The starting design is an 85-residue minibinder that sits with one strand along the edge of its target, a dinitrogenase iron-molybdenum cofactor biosynthesis domain-containing protein from Ignavibacterium. All structures and binding effects here are computed, not measured.

Target sequence: MKVAVHTTDGGKHIANPFVRTGGFLVYDVDEWQIKNCHYCPDKTLDQLIEAKDIAEWDAIISRGLPKEIKTQLEQMGKEVMITFSDSPQNALRAYLSNKMQEEMIH

Starting design: MMTPDEAYEYLKKNFNKPTTANILVEKSEDEDGGKRILYIYFKDEDYEGALPIAVPIKNKEEAKEFVERIKEVVDNLKVKETEIV

Structure prediction before any mutation:
Amino acid sequence: MKVAVHTTDGGKHIANPFVRTGGFLVYDVDEWQIKNCHYCPDKTLDQLIEAKDIAEWDAIISRGLPKEIKTQLEQMGKEVMITFSDSPQNALRAYLSNKMQEEMIH
Amino acid sequence: MMTPDEAYEYLKKNFNKPTTANILVEKSEDEDGGKRILYIYFKDEDYEGALPIAVPIKNKEEAKEFVERIKEVVDNLKVKETEIV
Repeated sequence: MKVAVHTTDGGKHIANPFVRTGGFLVYDVDEWQIKNCHYCPDKTLDQLIEAKDIAEWDAIISRGLPKEIKTQLEQMGKEVMITFSDSPQNALRAYLSNKMQEEMIH
Repeated sequence: MMTPDEAYEYLKKNFNKPTTANILVEKSEDEDGGKRILYIYFKDEDYEGALPIAVPIKNKEEAKEFVERIKEVVDNLKVKETEIV
């Protein structure tokens, strides 16, 4: 599973609202564990709809994005999470914890 | 949270079109009661997740100075309401 976080400062911080620059910190997650992470520079939220890389991404984490873009991502089968966190690792852990709990309730 | 200087730079860089904001300054929970947290709420109905930006401020006078700094120099951010406690 690939989870992409919209970040600034080379992946150190989740981008603040209305930021359209920066890049994506992409986490490879298997068995609820982070297996790898890499930084994709020079991508914006607006460009994701046209990017071929999005085909491989299962989820997107952001502090905010245009409603039209969120709708389009969800129509493409991507999960979109809005976070209050500044930390990509904390936001990813919260996302994974929520998904694991949903799958383990039964 | 952002420092005041980080918040100022963020505001200057990221508003390429007119955007309305409201500012609320609240007391921080500390023993002397001097510290404040300044919240900036953006209004954009076409944007998902535009949550407030929080800026720790040393005191009430510094909060007033920061609000005036934003109003004078950040062209695309229109501050409509300000409440300082």

On the binder's third strand, Y47 lies among target P17, F18, G64, L65 and P66, while E48 pairs backbones with target L65. Binder F15, F42, D44 and A50 gather around target F18, a loop residue, and Y10 on the first helix meets the same loop. Binder L51 reaches target F84.

Is the F42N variant predicted to bind the target worse?

Result: Yes, worse. On the second strand, F42 rests against target F18, and with asparagine the design has no reliable pose. A small polar amide is probably a poor substitute for contact between aromatic rings.

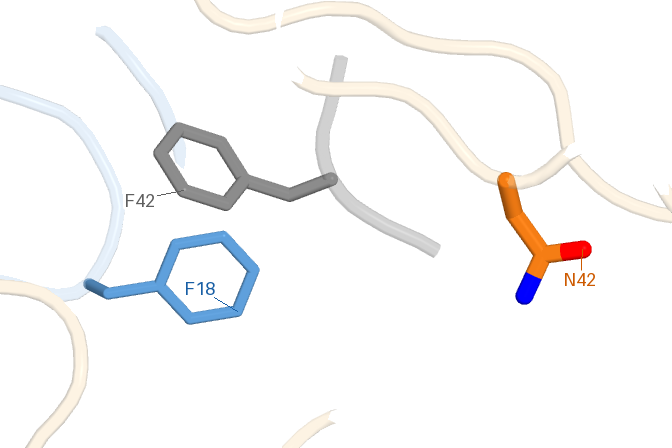
F42N laid onto the earlier pose, with the old side chain gray, the new one orange and target F18 blue. These views use one predicted model apiece and draw its polar contacts as dashes; the description keeps to bonds found in a majority of the models.

Would you expect Y10L+G49E to loosen this binder's hold on the target?

Result: Yes, the predicted hold loosens. Y10 touches target N16 and V19 and hydrogen-bonds to the P17 backbone, while G49 on the third strand grazes target R63, G64 and I82. The variant cannot be placed with confidence, and either the lost tyrosine or crowding by glutamate could be responsible.

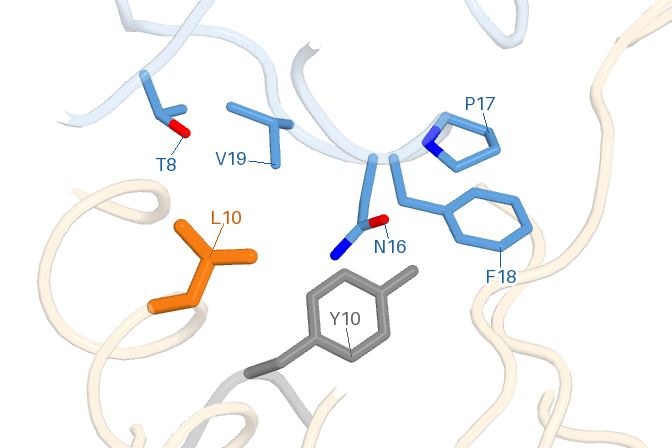
Y10L beside target N16, P17, F18 and V19.

Relative to the working design, still the starting one, would F15D+Y47F be expected to raise or lower binding?

Result: Lower it, most likely. Loop residue F15 leans on target F18, and Y47 hydrogen-bonds to the backbone of target F18, G64 and L65. No dependable pose emerges. Phenylalanine lacks tyrosine's hydroxyl and aspartate brings charge to a nonpolar contact, so both mutations may hurt.

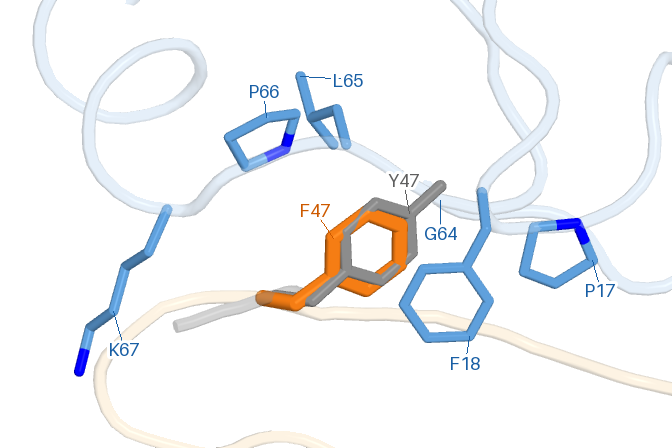
Y47F among target P17, F18 and G64 through K67.

Is the Y10M+Y47L design expected to bind worse?

Result: Yes, worse. Both tyrosines offer the target backbone hydrogen bonds that methionine and leucine side chains cannot make. The new arrangement is uncertain, but hydrophobic bulk alone seems insufficient at one or both sites.

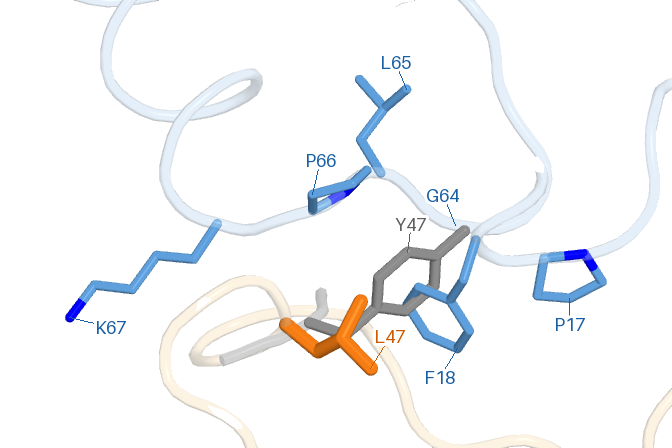
Y47L with target P17, F18 and G64 through K67.

Would you expect D46M+E48W to loosen the hold?

Result: Yes, it loosens in the model. Loop residue D46 bonds backbone to backbone with target K67, and E48 lies against target K67, K70 and I82. The variant finds no clear placement. Removing acidic side chains near these lysines may cost a favorable attraction.

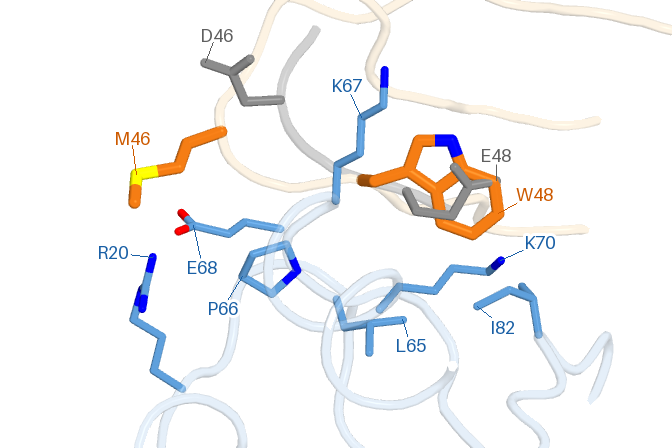
E48W and D46M near target L65, K67, K70 and I82.

Would D44Q be expected to raise or lower binding?

Result: Raise it, most likely, and by a lot. This second-strand position keeps its contact with target F18 and gains a hydrogen bond from its backbone to target K67. Binder Y39, F42 and P52 pick up target F84, P17 and R63, respectively, while Y10 lets go of the target loop. A neutral amide may sit more comfortably than a charge beside the aromatic ring, letting the binder settle differently. This becomes the working design.

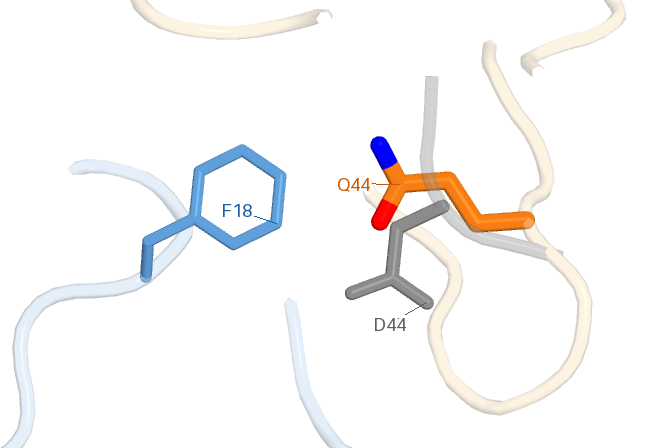
D44Q next to target F18.

With D44Q carried forward, is adding D46L predicted to make binding worse?

Result: Yes, far worse. D46 meets target K67 through its backbone, which leucine could also do, yet no reliable pose remains. The contacts alone do not explain this; aspartate may help shape the binder's loop.

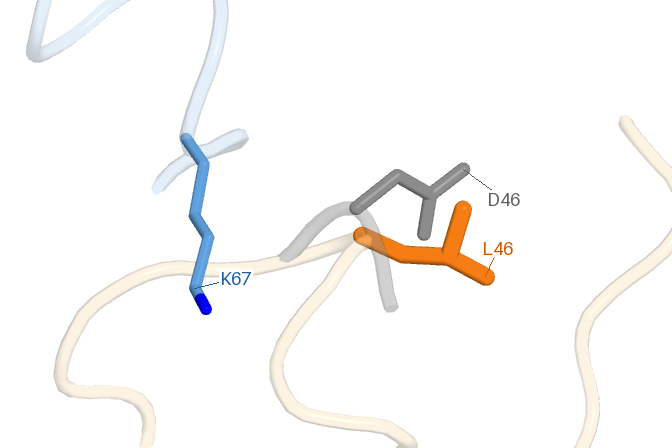
D46L next to target K67.

Would you expect Y47R+E48N to loosen the binder's grip?

Result: Yes, the predicted grip loosens greatly. Y47 fits between target F18 and the G64 to P66 strand, and E48 touches target K70 and I82. The variant's position is unresolved. Arginine probably cannot mimic the ring, and asparagine gives up both reach and negative charge.

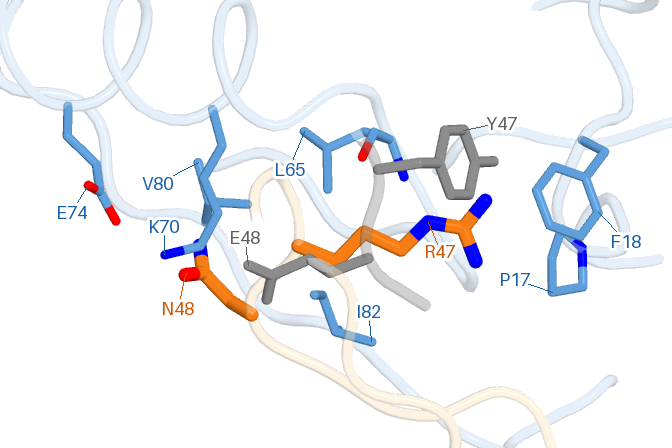
Y47R and E48N laid onto the earlier pose, with target F18, L65, K70 and I82.

Relative to the working design, should Y47K+L51N raise or lower predicted binding?

Result: Lower it sharply, most likely. These mutations remove the tyrosine's ring and hydroxyl along with the leucine that touches target P17. No trustworthy pose results, and lysine and asparagine are plausibly too polar for these surfaces.

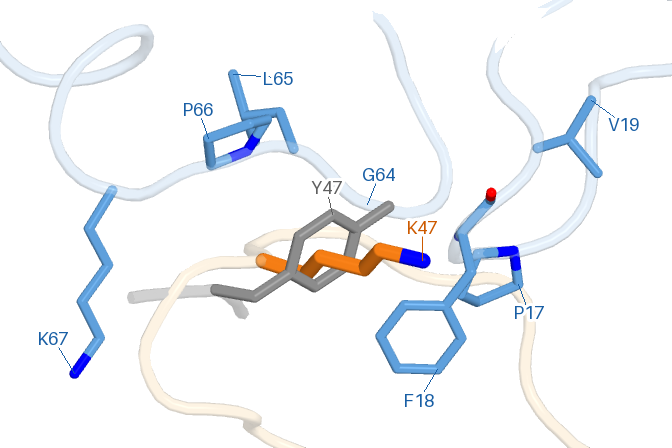
Y47K laid onto the earlier pose, near target F18, G64, L65 and P66.

Is the L51Q design expected to bind worse?

Result: Yes, worse. Leucine touches target P17, whereas glutamine pairs backbones with target R63 and lies against R63, I82, T83 and F84. Binder Y10 returns to the target loop, but Y39, F42 and Q44 lose their links to target F84, P17 and K67. The new local contacts apparently do not repay that rearrangement.

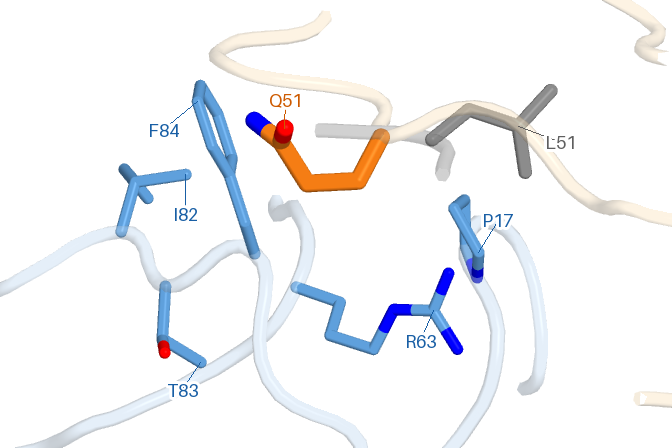
L51Q with target P17, R63, I82, T83 and F84.

Would you expect K43H+D46E to loosen the hold?

Result: Yes, the modelled hold is much looser. On the second strand, K43 only brushes target K67, and histidine makes no lasting contact. E46 keeps the backbone bond to target K67. Binder M2 and Y10 regain target N16, while Y39, F42 and Q44 suffer the same losses as with L51Q. Preserving the loop's charge and backbone bond is evidently not enough in this pair.

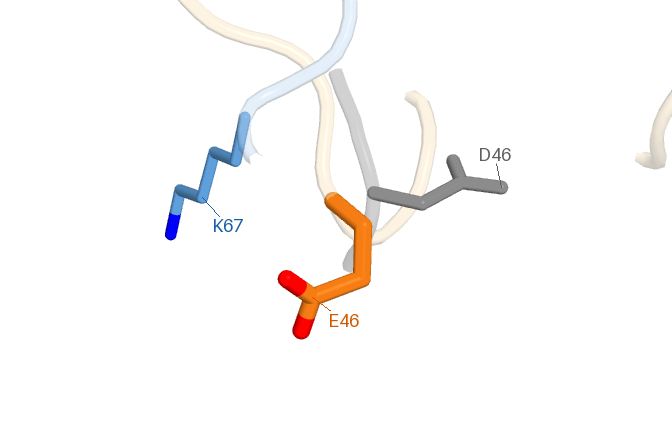
D46E beside target K67.

Would K43Y+A50L be expected to raise or lower binding?

Result: Lower it substantially, most likely. In the working design, A50 on the third strand pairs backbones with target R63 and touches F84, while K43 is marginal. The variant cannot be placed reliably, leaving unclear which mutation does the damage.

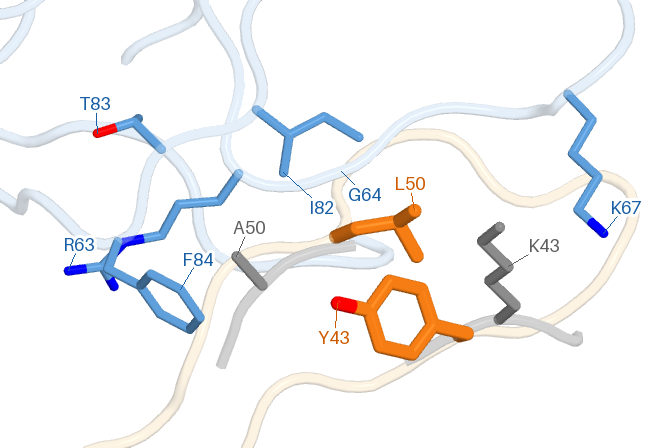
A50L and K43Y laid onto the earlier pose, with target R63, K67, I82 and F84.

Is Y41F+A50E predicted to bind worse?

Result: Yes, much worse. Y41 on the second strand touches target I82, but phenylalanine has no stable contact. E50 loses the backbone bond to target R63 and only skims P17, R63 and F84. Binder N14, Y39 and F42 also lose contacts, suggesting a disturbance beyond the mutated sites.

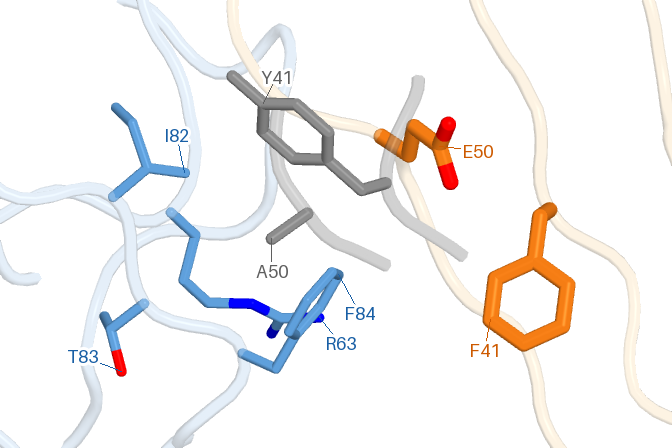
A50E and Y41F near target R63, I82, T83 and F84.

Would you expect A50D alone to loosen the hold?

Result: Yes, it is predicted to loosen severely. Alanine's contacts with target R63 and F84 give way to an uncertain pose. Although the nearby arginine might seem to invite an acid, aspartate is a poor strand former and may put its charge too near the phenyl ring.

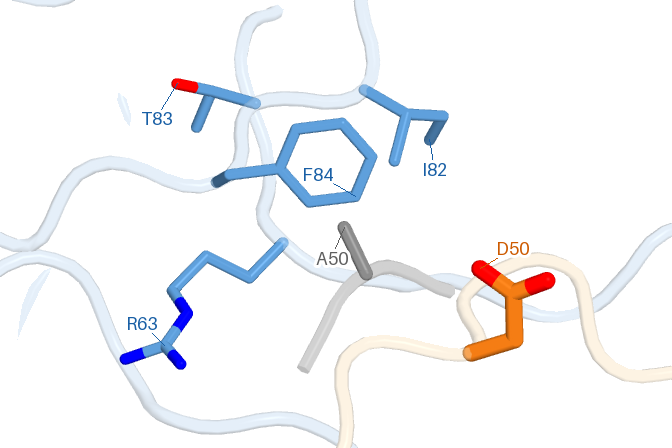
A50D with target R63, I82, T83 and F84.

Would A50E+P52E be expected to raise or lower binding?

Result: Lower it steeply, most likely. E50 gives up the backbone bond to target R63 and merely grazes P17. Further along the strand, P52 rests on target R63 and F84, whereas glutamate finds no steady partner. This stretch of the binder appears to tolerate acids poorly.

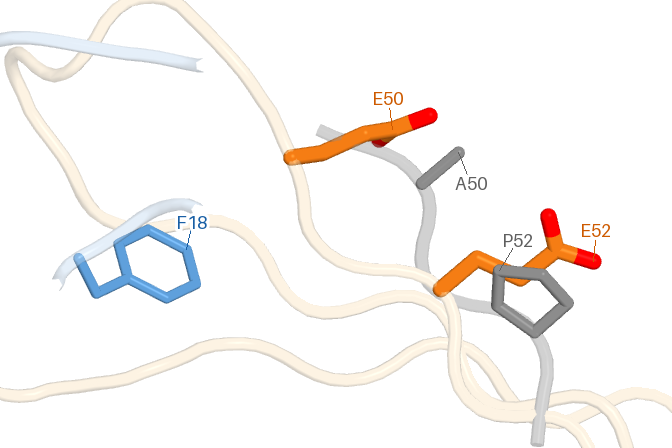
A50E and P52E, with the old binder laid onto the new pose and target F18 drawn.

Is the Y41M+A50F design expected to bind worse?

Result: Yes, far worse. F50 keeps the backbone bond to target R63 and spreads across I82, T83 and F84, while M41 loses the tyrosine's contact with target I82. Losing Y41 may matter, but the contacts do not account for so large a drop.

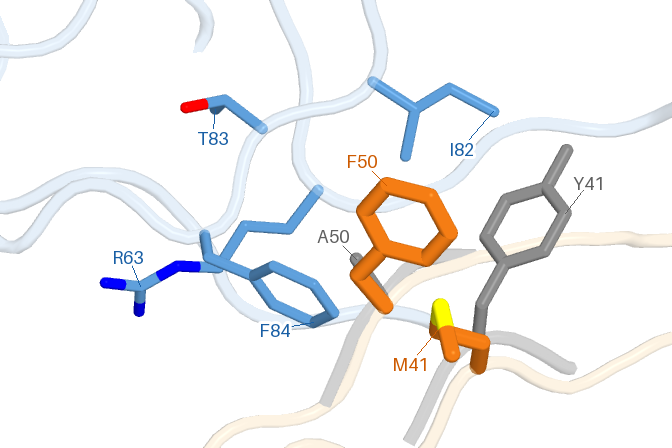
A50F and Y41M beside target R63, I82, T83 and F84.

Would you expect I40Y+A50G to loosen the hold?

Result: Yes, the computed hold is far looser. I40 on the second strand only grazes target F84, while A50 touches that ring and pairs with target R63. The variant has no dependable placement. Glycine may leave the pairing strand too flexible, or the larger tyrosine may disturb the binder's own packing.

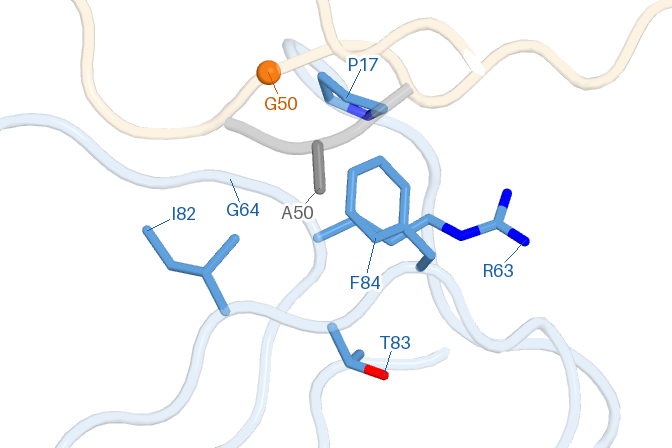
A50G laid onto the earlier pose, with target R63, I82, T83 and F84.

Relative to the working design, would N14L+A50R be expected to raise or lower binding?

Result: Raise it, most likely. R50 retains the backbone pairing with target R63, lies along I82, T83 and F84, and adds a hydrogen bond to the I82 backbone. On the first helix, L14 touches target F18 as asparagine does, but with a nonpolar side chain. Binder Y41 now meets target F84, while Y47 loses its bond to target L65. Arginine's long stem and hydrogen-bonding tip may help, as may leucine against the ring, but neither is tested alone. Both join the working design.

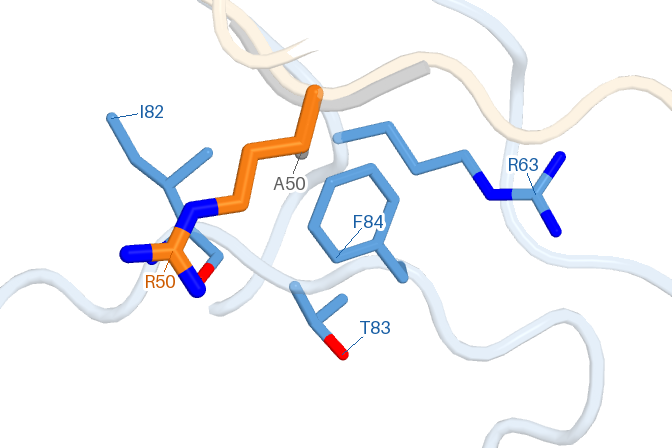
A50R alongside target R63, I82, T83 and F84.

Is the I40Y+Y41P variant predicted to bind worse?

Result: Yes, far worse. In the working design, Y41 rests on target F84 and I40 just brushes it; once both are mutated, the pose is uncertain. Proline removes the aromatic ring and a backbone hydrogen-bond donor, so it may disrupt the second strand, though the bulk of Y40 could also contribute.

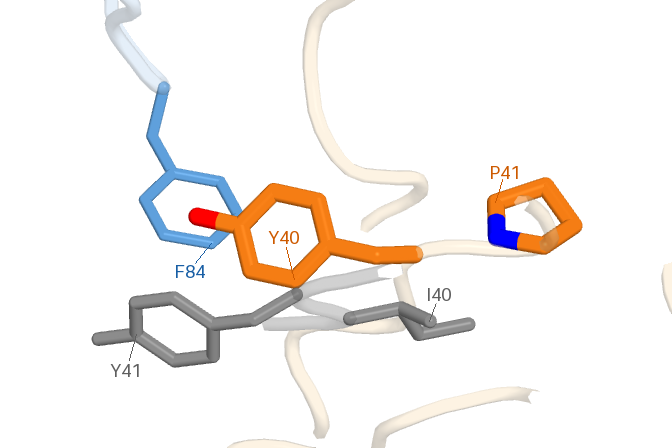
I40Y and Y41P laid onto the earlier pose, near target F84.

The best design overall is N14L+D44Q+A50R. It is predicted to bind far better than the starting design, and its interface is modelled with confidence.

Final design: MMTPDEAYEYLKKLFNKPTTANILVEKSEDEDGGKRILYIYFKQEDYEGRLPIAVPIKNKEEAKEFVERIKEVVDNLKVKETEIV

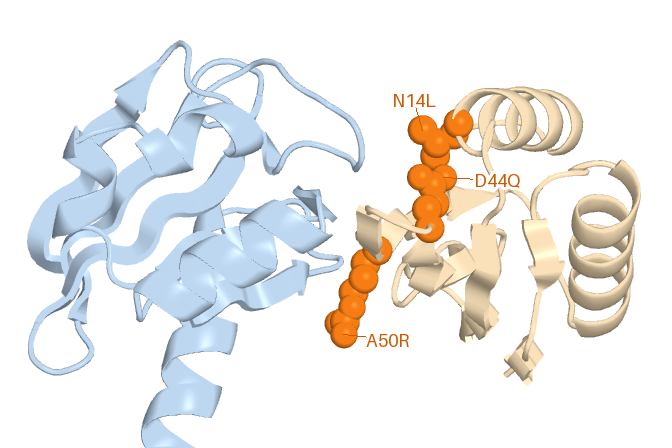
The whole final complex, with the target pale blue, the binder pale orange and the side chains changed by N14L+D44Q+A50R as orange spheres.

For this target, the predictions favor a binder whose backbone at positions 46, 48 and 50 pairs with target K67, L65 and R63, flanked by mostly nonpolar contacts with two phenylalanines. Around target F18 and P17, they favor aromatic F42, nonpolar L51 and neutral glutamine over aspartate at 44, with L14 and F15 completing the patch. Binder Y47 supplies both a ring and a hydroxyl there, and every design replacing it fares worse, though always alongside another mutation. Around target F84, the best design uses Y39, Y41, P52 and an arginine at 50 that reaches the target I82 backbone. It keeps acidic D46 and E48 near target K67 and K70.

The predictions argue against acids at binder position 50, asparagine at 42, polar amides at 51 and hydrophobic replacements for D46. Glycine at 50, proline at 41 and glutamate at 52 also look risky, although each appears only in a pair of mutations.